Replacements in an antibody against a Flavobacteriales DUF3127 protein

A helical glutamate, surrounded by side chains from both antibody chains, marks this site on a DUF3127 domain-containing protein from a Flavobacteriales bacterium. All structures and binding effects described here come from computer prediction, not from experiments.

Target sequence: MEISGKITKIFDLKAFDSGFQLREFVVTTNEQYPQPLSMRFVNERCNILESFSEGDDVTAYCDIRGREYNGRYFVNLQAWKMEKLSQEQPTDDLLADEIPPQSNDVLLEESQEEDDLPF

Starting antibody Fv: VH: EVQLVESGGGLMRPGGSLKLSCAASGFTIGDSYMSWVRQTPEKRLEWVAYISSKLGIKYYADTEKGRFTISRDNAKNTLYLQLSSLKIEDTAMYYCVRSDLTYTFNFYWGQGTSVTVSS VL: DIKMTQSPSSMYASLGERVTFTCKASQDIFNDLSWFQQRPGKSPKTLIYRAKNLVDGVPSRFSGSGSGQDYSLTISSLEYEDMGVYFCLQIDSFPRTFGGGTKLELK

The two are predicted to dock like this:
């Protein structure tokens, strides 16, 4: 599963007597209503976060894991890979800049784009 | 180029002690997850110990229960395994292993050093 | 500990044949499985990571499949250099555990 967004929090490494290690972080989605999603790397993969900083735009590759504990059910997003987003512009800035709303066009402007005139 | 060269193996009696060395080149061992893996005469492979990058968090297999100590000397770029209270069951080829689960997804193995424990 | 069971323990095959080895985990390992090849007299070398992904430089005749507890390694057309022992390793949980190996012999 792939989740893209901005790293908004990186927590400290947690190490246990068993040798198990985990490091939690939050990827906040880039939607109109951003969703802060808690994720973790475990063991050797905790080291991946050393190449990242809060504020980075990333794609996290993770497994969805379920746990049951004392009759309660928990979901973990366990990452195994992460990449910095090499963002291509979604479209040309020209399209966004040069297509001002033309107020005198009615519904036809929504269905027929003058802003499809790329430069 | 990554190279790992183990040394220090030999013939030992039960109860003895031995220190294995792994000289590394082509990378910095302090920045890598390093392990010792052994191959028994029956050809089974067993993780023995590992040490995490940077913080040096250590893990040992249950079968070694405080008899073995993994360590490293970053100035010499060398990994060590101290074997104590040797048993006949510790007879194996001991491999130094670098894992990279972040970039190459590969395991880099040395040639091994042989440890034989017999009465 | 997670037990990894490989089958068969050994097999014979001819050049150009398709061969498949299996590896079964005692519990779900969430695809965190690597395949290794050990040629005679050599150290192990990684073929596959995350159950299905070829390590860079590994020939495309190798492929991995499976999920959950059941995994397979396939060689689509056997070559002479493919002789050796094949191991699976789970890295989902400590201790990391290998399968017992499958010895592949030509003939």
């Amino acid at each position: 599963m792939e989740i893209s967004g901005k790293i908004t929090k990186i927590f400290d490494l947690k190490a246990f007597d068993s040798g198990f290690q985990l490091r939690e972080f939050v990827v906040t989605t880039n939607e109109q209503y951003p969703q802060p999603l808690s994720m973790r790397f475990v063991n050797e993969r905790c080291n991946i976060l050393e190449s990242f900083s809060e504020g980075d735009d990333v794609t996290a590759y993770c497994d969805i894991r379920g746990r049951e504990y004392n009759g309660r059910y928990f979901v973990n997003l366990q990452a195994w890979k992460m990449e910095k987003l090499s963002q291509e512009q979604p479209t040309d800035d020209l399209l966004a800049d040069e297509i001002p709303p033309q107020s005198n066009d009615v519904l036809l402007e929504e269905s027929q784009e003058e802003d499809d005139l790329p430069f | 180029e990554v190279q790992l060269v183990e040394s220090g193996g030999g013939l030992m009696r039960p109860g003895g002690s031995l220190k294995l060395s792994c000289a590394a080149s082509g990378f910095t061992i302090g920045d890598s997850y390093m392990s010792w893996v052994r191959q028994t005469p029956e050809k089974r492979l067993e993780w023995v110990a590992y040490i995490s990058s940077k913080l040096g968090i250590k893990y040992y297999a249950d079968t070694e229960k405080g008899r073995f100590t993994i360590s490293r000397d970053n100035a010499k770029n060398t990994l060590y395994l101290q074997l104590s209270s040797l048993k006949i069951e510790d007879t194996a080829m001991y491999y130094c292993v670098r894992s990279d689960l972040t970039y190459t997804f590969n395991f880099y193995w040395g040639q091994g050093t042989s440890v034989t424990v017999s009465s | 500990d997670i037990k990894m069971t490989q089958s068969p323990s050994s097999m014979y095959a001819s050049l150009g044949e398709r061969v498949t080895f299996t590896c079964k985990a005692s519990q779900d390992i969430f695809n965190d499985l690597s395949w290794f090849q050990q040629r005679p007299g050599k150290s192990p070398k990684t073929l596959i990571y995350r159950a299905k992904n070829l390590v860079d430089g590994v020939p495309s005749r190798f492929s991995g499949s499976g999920s959950g507890q059941d995994y397979s390694l396939t060689i689509s057309s056997l070559e002479y250099e493919d002789m050796g022992v094949y191991f699976c390793l789970q890295i989902d949980s400590f201790p990391r555990t290998f399968g017992g190996g499958t010895k592949l012999e030509l003939k």

H: and L: mark the heavy and light chains, each numbered sequentially, and unprefixed residues belong to the target. The glutamate is Glu44, with Asn43 and Arg45 beside it and Asp63 and Arg65 on a strand. Each mutant is built on and compared with the reference, the best design so far, initially the starting antibody.

1. What does H:Y33R/L:D92N do? H:Tyr33 rests against Asn43 and Glu44, and L:Asp92 forms a salt bridge with Arg65. Prediction: Binding is greatly impaired, and no reliable complex emerges. Asparagine cannot keep the salt bridge, and arginine may fit poorly where a ring lay, but their effects cannot be separated.

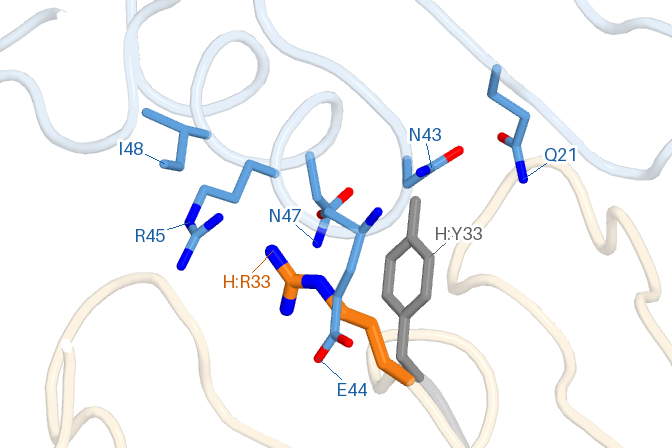
H:Y33R on the reference pose near Asn43 and Glu44, with the old side chain gray, the new one orange and target residues blue. The close-ups each come from a single predicted structure, whose polar contacts are dashed; some don't hold up in repeat predictions, and the text doesn't count them.

2. How does H:Y33L/H:L55Y fare? H:Tyr33 contacts Asn43 and Glu44, while H:Leu55 grazes Leu13. Prediction: The pair is tolerated, and the reference stays. In a shifted pose, H:Leu33 contacts Glu44, H:Tyr55 lies against Leu13, and H:Ser99 loses its hydrogen bond to Glu44. The added packing may offset the losses.

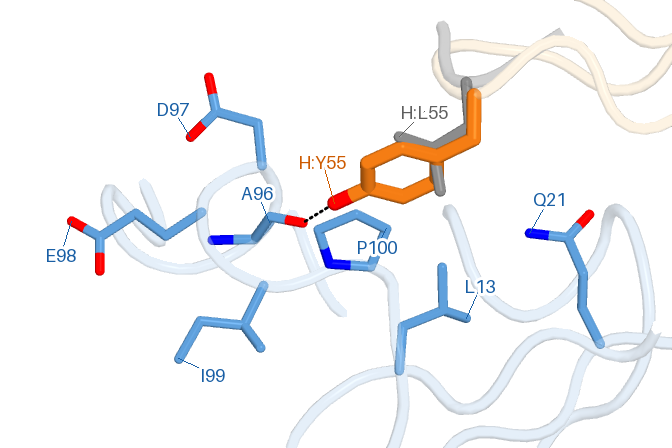
H:L55Y near Leu13 and Gln21, with the reference laid onto the mutant's pose.

3. What follows from H:Y33F/H:I57R/L:D92F? H:Tyr33 meets Asn43 and Glu44, H:Ile57 meets Gln21, and L:Asp92 pairs with Arg65. Prediction: The set is damaging. The antibody shifts, bringing H:Phe33 against Glu44 and Asn47 and H:Arg57 against Ala15. L:Phe92 touches Phe119 and makes a backbone hydrogen bond with Asn43, which perhaps cannot repay the lost salt bridge.

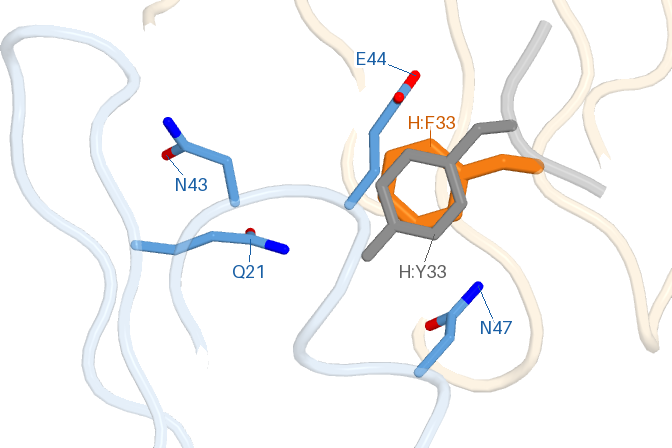
H:Y33F among Gln21, Asn43, Glu44 and Asn47.

4. What about H:Y33K/H:S99R/L:F30W? H:Tyr33 lies on Asn43 and Glu44, H:Ser99 hydrogen-bonds to Glu44, and L:Phe30 leans on Arg65. Prediction: Binding suffers severely, with no dependable pose. Positive charges might seem to suit Glu44, but it already pairs with L:Arg96, and two more long side chains may crowd it.

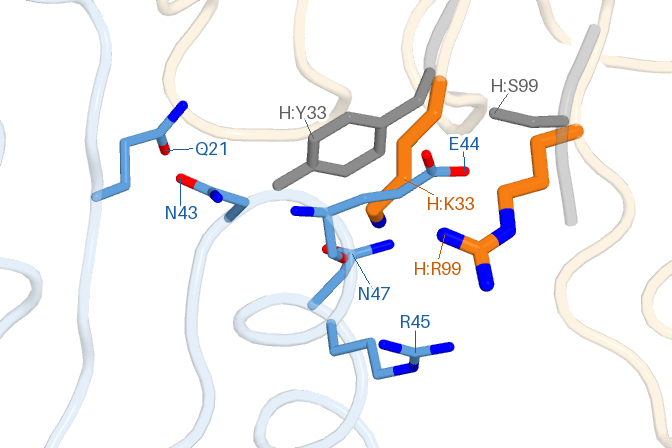
H:Y33K/H:S99R around Glu44, laid onto the reference pose.

5. How does H:Y50S/H:S99F/L:R50L affect binding? H:Tyr50 brushes Asn43 and Glu44, H:Ser99 hydrogen-bonds to Glu44, and L:Arg50 pairs with Asp63 while resting on Trp80. Prediction: The mutant is highly damaging and cannot be placed with confidence. Phenylalanine lacks serine's hydroxyl and leucine lacks arginine's charge, so two polar anchors probably disappear together.

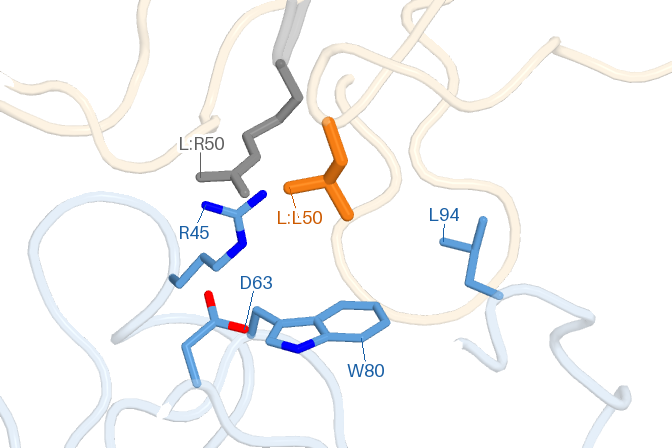
L:R50L near Arg45, Asp63 and Trp80.

6. What happens with H:Y33L/H:F105E/L:R50L? H:Tyr33 contacts Asn43 and Glu44, H:Phe105 skims Lys81, and L:Arg50 engages Asp63 and Trp80. Prediction: Binding is strongly impaired, and the pose is uncertain. Since H:Leu33 is tolerated in mutant 2, suspicion falls on the lost arginine or the new charge at H:105.

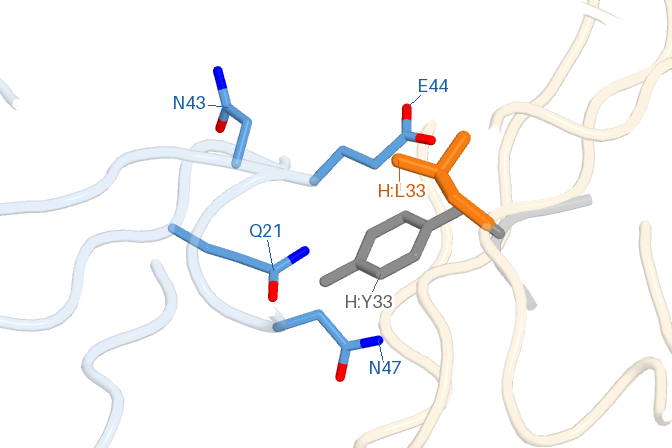
H:Y33L beside Asn43 and Glu44, laid onto the reference pose.

7. What is the effect of H:S53N/L:R50P/L:F94Y? H:Ser53 hydrogen-bonds to Asn47, L:Arg50 engages Asp63 and Trp80, and L:Phe94 sits against Asn43. Prediction: These replacements impair binding, and no trustworthy pose results. Proline removes the charge facing Asp63 and may distort CDR-L2, although the other replacements could contribute.

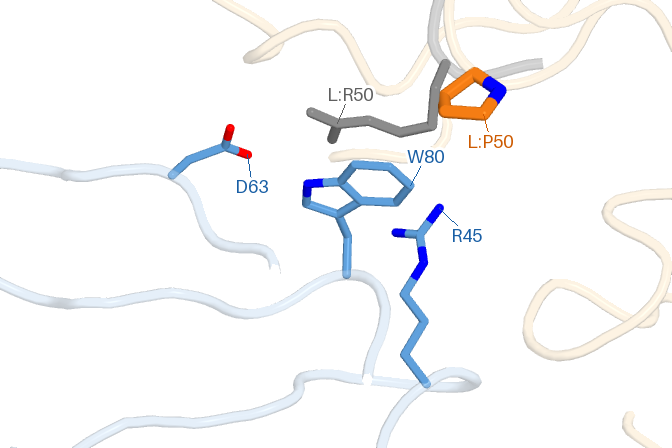
L:R50P near Asp63 and Trp80, laid onto the reference pose.

8. Where does L:D92E/L:F94A lead? L:Asp92 pairs with Arg65, and L:Phe94 contacts Asn43. Prediction: Binding is essentially unchanged, so the reference is kept. The pose moves, L:Glu92 preserves the salt bridge, and L:Ala94 makes no lasting contact. Charge seems to matter more than length at L:92, and the ring at L:94 appears dispensable.

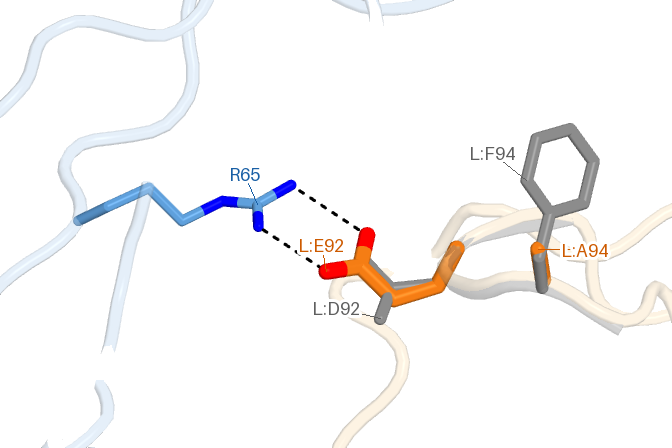
L:D92E/L:F94A with Arg65, the reference laid onto the mutant's pose.

9. How does H:Y33R/H:L101Q/H:T102M compare? H:Tyr33 meets Asn43 and Glu44, H:Leu101 covers Glu44 and Arg45, and H:Thr102 touches Ile48. Prediction: The combination is severely damaging and yields no credible complex. All three positions face the helix, so changing their shape and polarity together plausibly spoils the fit.

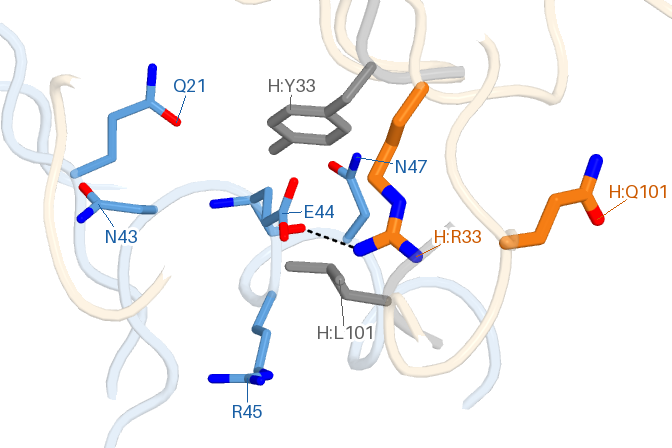
H:Y33R/H:L101Q near Asn43, Glu44 and Arg45.

10. What does H:F107Y/L:F94L bring? H:Phe107 has no persistent target contact, and L:Phe94 rests on Asn43. Prediction: The pair is advantageous and becomes the reference. In a shifted pose, L:Leu94 reaches Phe20 as well as Asn43, while H:Tyr107 still makes no stable contact. H:Tyr103 gains a hydrogen bond to Ser51, and H:Lys54 loses its salt bridge to Glu50. Leucine's hydrophobic contact with Phe20 may help, but neither replacement is tested alone.

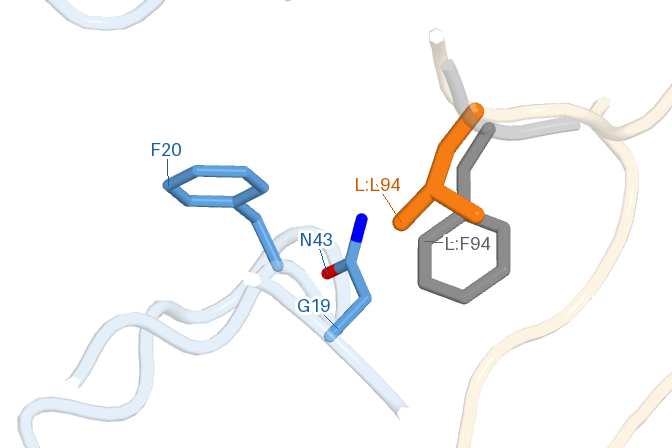
L:F94L beside Gly19, Phe20 and Asn43.

11. What comes of H:Y33R/H:S52K? In this reference, H:Tyr33 lies against Glu44, and H:Ser52 lightly touches Gln21. Prediction: Binding deteriorates sharply, leaving the pose unresolved. Every mutant with H:Arg33 is predicted to fare badly despite differing companions, which suggests that closeness to Glu44 does not make room for a long cation.

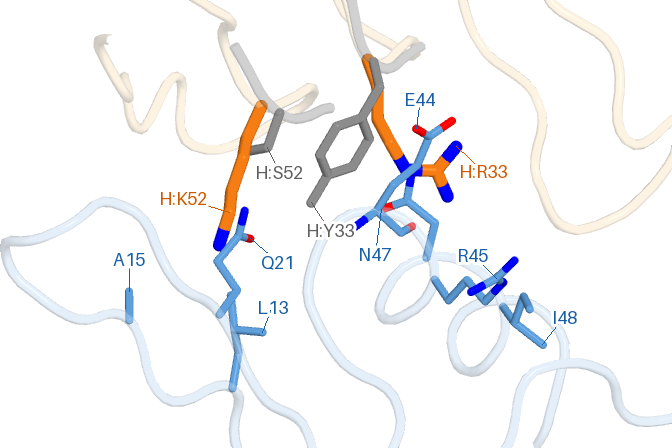
H:Y33R/H:S52K near Gln21 and Glu44, laid onto the reference pose.

12. How does H:L101P/L:F30I/L:D92R perform? H:Leu101 covers Glu44 and Arg45, while L:Phe30 leans on Arg65 and L:Asp92 pairs with it. Prediction: Binding is heavily impaired, with no convincing placement. Arg65 would lose its aromatic neighbor and face a like charge, and proline may bend CDR-H3.

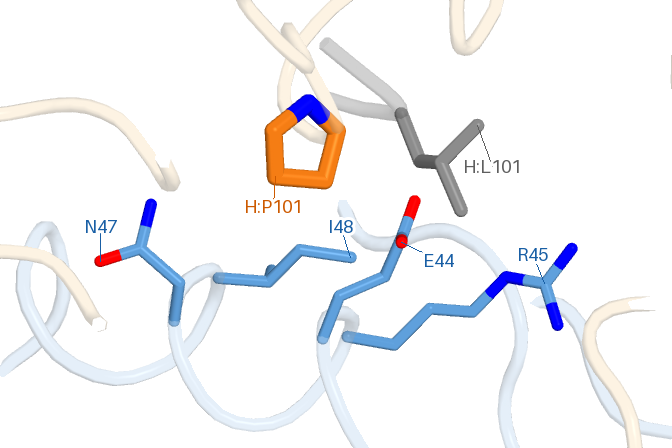
H:L101P beside Glu44, Arg45, Asn47 and Ile48.

13. What results from H:Y33F/H:L55Q/H:D100E? H:Tyr33 contacts Glu44, H:Leu55 grazes Leu13, and H:Asp100 grazes Glu44. Prediction: The set improves binding and becomes the reference. H:Phe33 spans Gln21, Asn43 and Glu44, H:Gln55 settles on Leu13, and H:Glu100 has no regular contact. H:Tyr50 and H:Ile57 reach Gly19 and the H:Lys54–Glu50 salt bridge returns, although the H:Ile57–Gln21 and H:Tyr103–Ser51 contacts go. Broader packing and less repulsion at Glu44 may both help. H:Phe33 also appears in mutant 3, so it does not guarantee a gain.

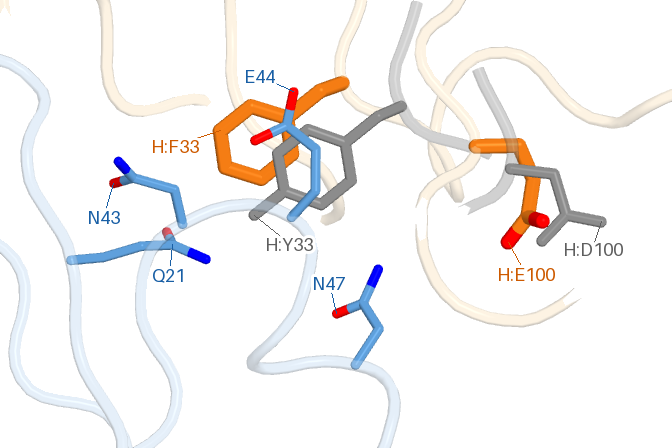
H:Y33F/H:D100E with Gln21, Asn43, Glu44 and Asn47.

14. What does H:I57Y/L:R96Y change? H:Ile57 sits on Ala15 and Gly19, and L:Arg96 forms a salt bridge with Glu44. Prediction: The pair is damaging. H:Tyr57 contacts Leu13, Ala15 and Gln21, while L:Tyr96 hydrogen-bonds to Glu44. The H:Lys54–Glu50 salt bridge and the H:Tyr50–Gly19 contact disappear. A neutral hydrogen bond is probably a poor substitute for the charge pair at Glu44.

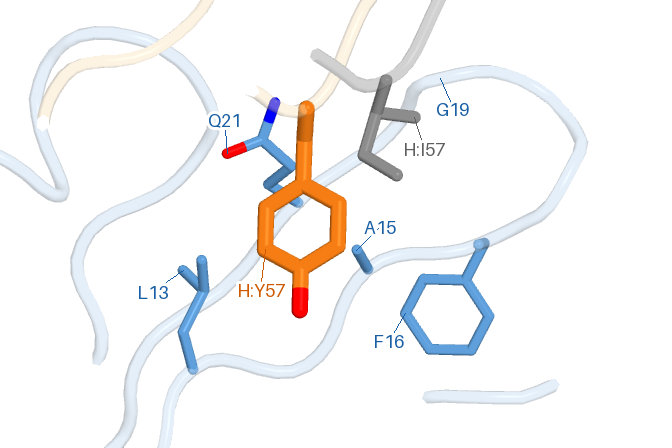
H:I57Y among Leu13, Ala15, Gly19 and Gln21.

15. How does H:S53L/H:L101P/L:F30S turn out? H:Ser53 hydrogen-bonds to Asn47, H:Leu101 rests on Glu44, and L:Phe30 covers Asp63 and Arg65. Prediction: The damage to binding is large. The antibody shifts, and the new residues make only glancing contacts: H:Leu53 with Glu50 and Ser51, H:Pro101 with Ile48, and L:Ser30 with Arg65. L:Arg50 also approaches the like-charged Arg45, so repulsion may compound the lost hydrogen bond and packing.

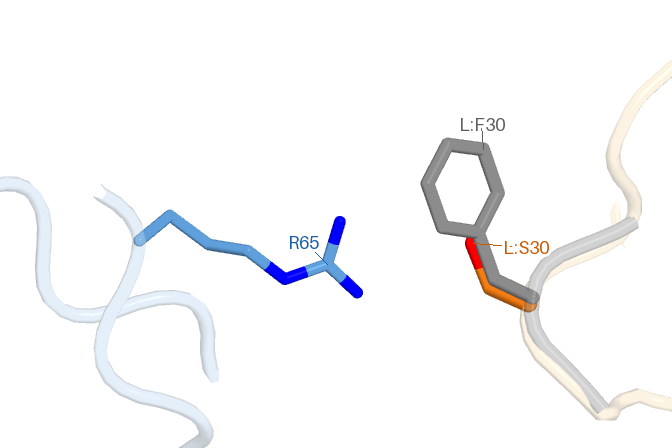
L:F30S beside Arg65, with the reference laid onto the mutant's pose.

16. What is expected of H:S52D/L:F30T/L:I91T? H:Ser52 brushes Gln21, L:Phe30 covers Asp63 and Arg65, and L:Ile91 brushes Arg45. Prediction: Binding is greatly impaired. In a shifted pose, L:Thr30 touches and hydrogen-bonds to Arg65, H:Asp52 skims Leu13 and Gln21, and L:Thr91 skims Arg45. New hydrogen bonds form to Glu44 and Glu50, but H:Phe33 leaves Gln21 and Asn43, and H:Tyr50 leaves Gly19. Lost aromatic packing may outweigh the gains, though the contacts do not fully explain so large a drop.

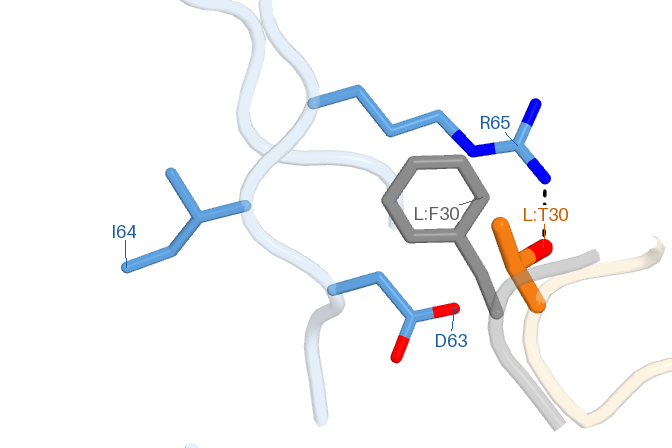
L:F30T with Asp63, Ile64 and Arg65.

17. What does H:F33E/L:R50L do? H:Phe33 spans Gln21, Asn43 and Glu44, and L:Arg50 engages Asp63 and Trp80. Prediction: The pair is strongly damaging, and no reliable pose is found. A carboxylate beside Glu44 would likely be repelled, and Asp63 would lose its partner.

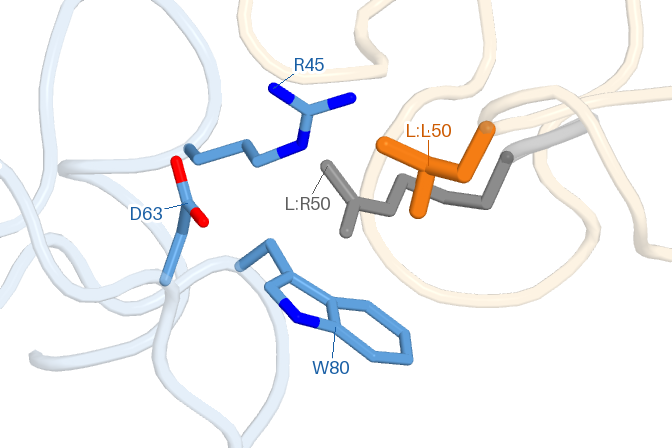
L:R50L near Arg45, Asp63 and Trp80.

The best design overall is mutant 13, which carries H:Y33F/H:L55Q/H:D100E/H:F107Y/L:F94L. It is predicted to bind far better than the starting antibody, through a confidently modelled interface.

Its sequence: VH: EVQLVESGGGLMRPGGSLKLSCAASGFTIGDSFMSWVRQTPEKRLEWVAYISSKQGIKYYADTEKGRFTISRDNAKNTLYLQLSSLKIEDTAMYYCVRSELTYTFNYYWGQGTSVTVSS VL: DIKMTQSPSSMYASLGERVTFTCKASQDIFNDLSWFQQRPGKSPKTLIYRAKNLVDGVPSRFSGSGSGQDYSLTISSLEYEDMGVYFCLQIDSLPRTFGGGTKLELK

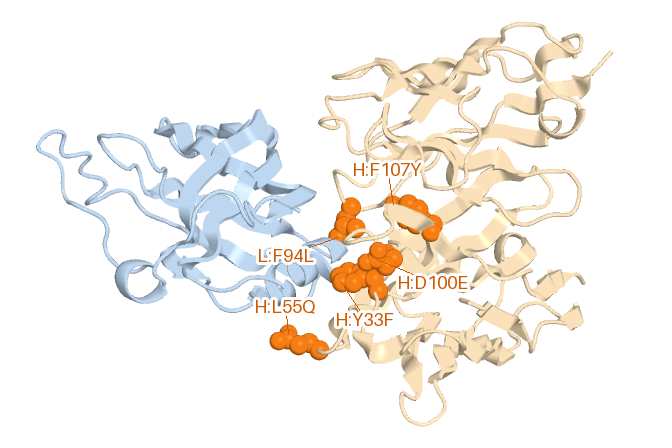
The whole final complex, with the target pale blue, the antibody pale orange and side chains that differ from the start as orange spheres.

What does this target want from a binder? Because replacements always come in groups, the preferences at single positions are inferences. The predictions favor matched charges: L:Arg96 for Glu44, L:Arg50 for Asp63 alongside Trp80, and an acid at L:92 for Arg65. L:Asp32 with Arg45 and H:Lys54 with Glu50 complete the pattern, though neither is ever replaced.

Along the helix, they favor small hydrogen-bonding serines at H:53 and H:99, facing Asn47 and Glu44, with H:Leu101 on Glu44 and H:Thr102 on Asn47 and Ile48. They also favor an uncharged, hydrophobic side chain at H:33, phenylalanine in the best design, and L:Phe30 across Asp63 and Arg65. L:Leu94 on Phe20, H:Gln55 on Leu13, and H:Tyr50 and H:Ile57 at Gly19 extend the contact surface.

The predictions argue against either charge at H:33, bulk at H:53, H:57 or H:99, proline at H:101, replacing L:Phe30, and removing the charge at L:50, L:92 or L:96.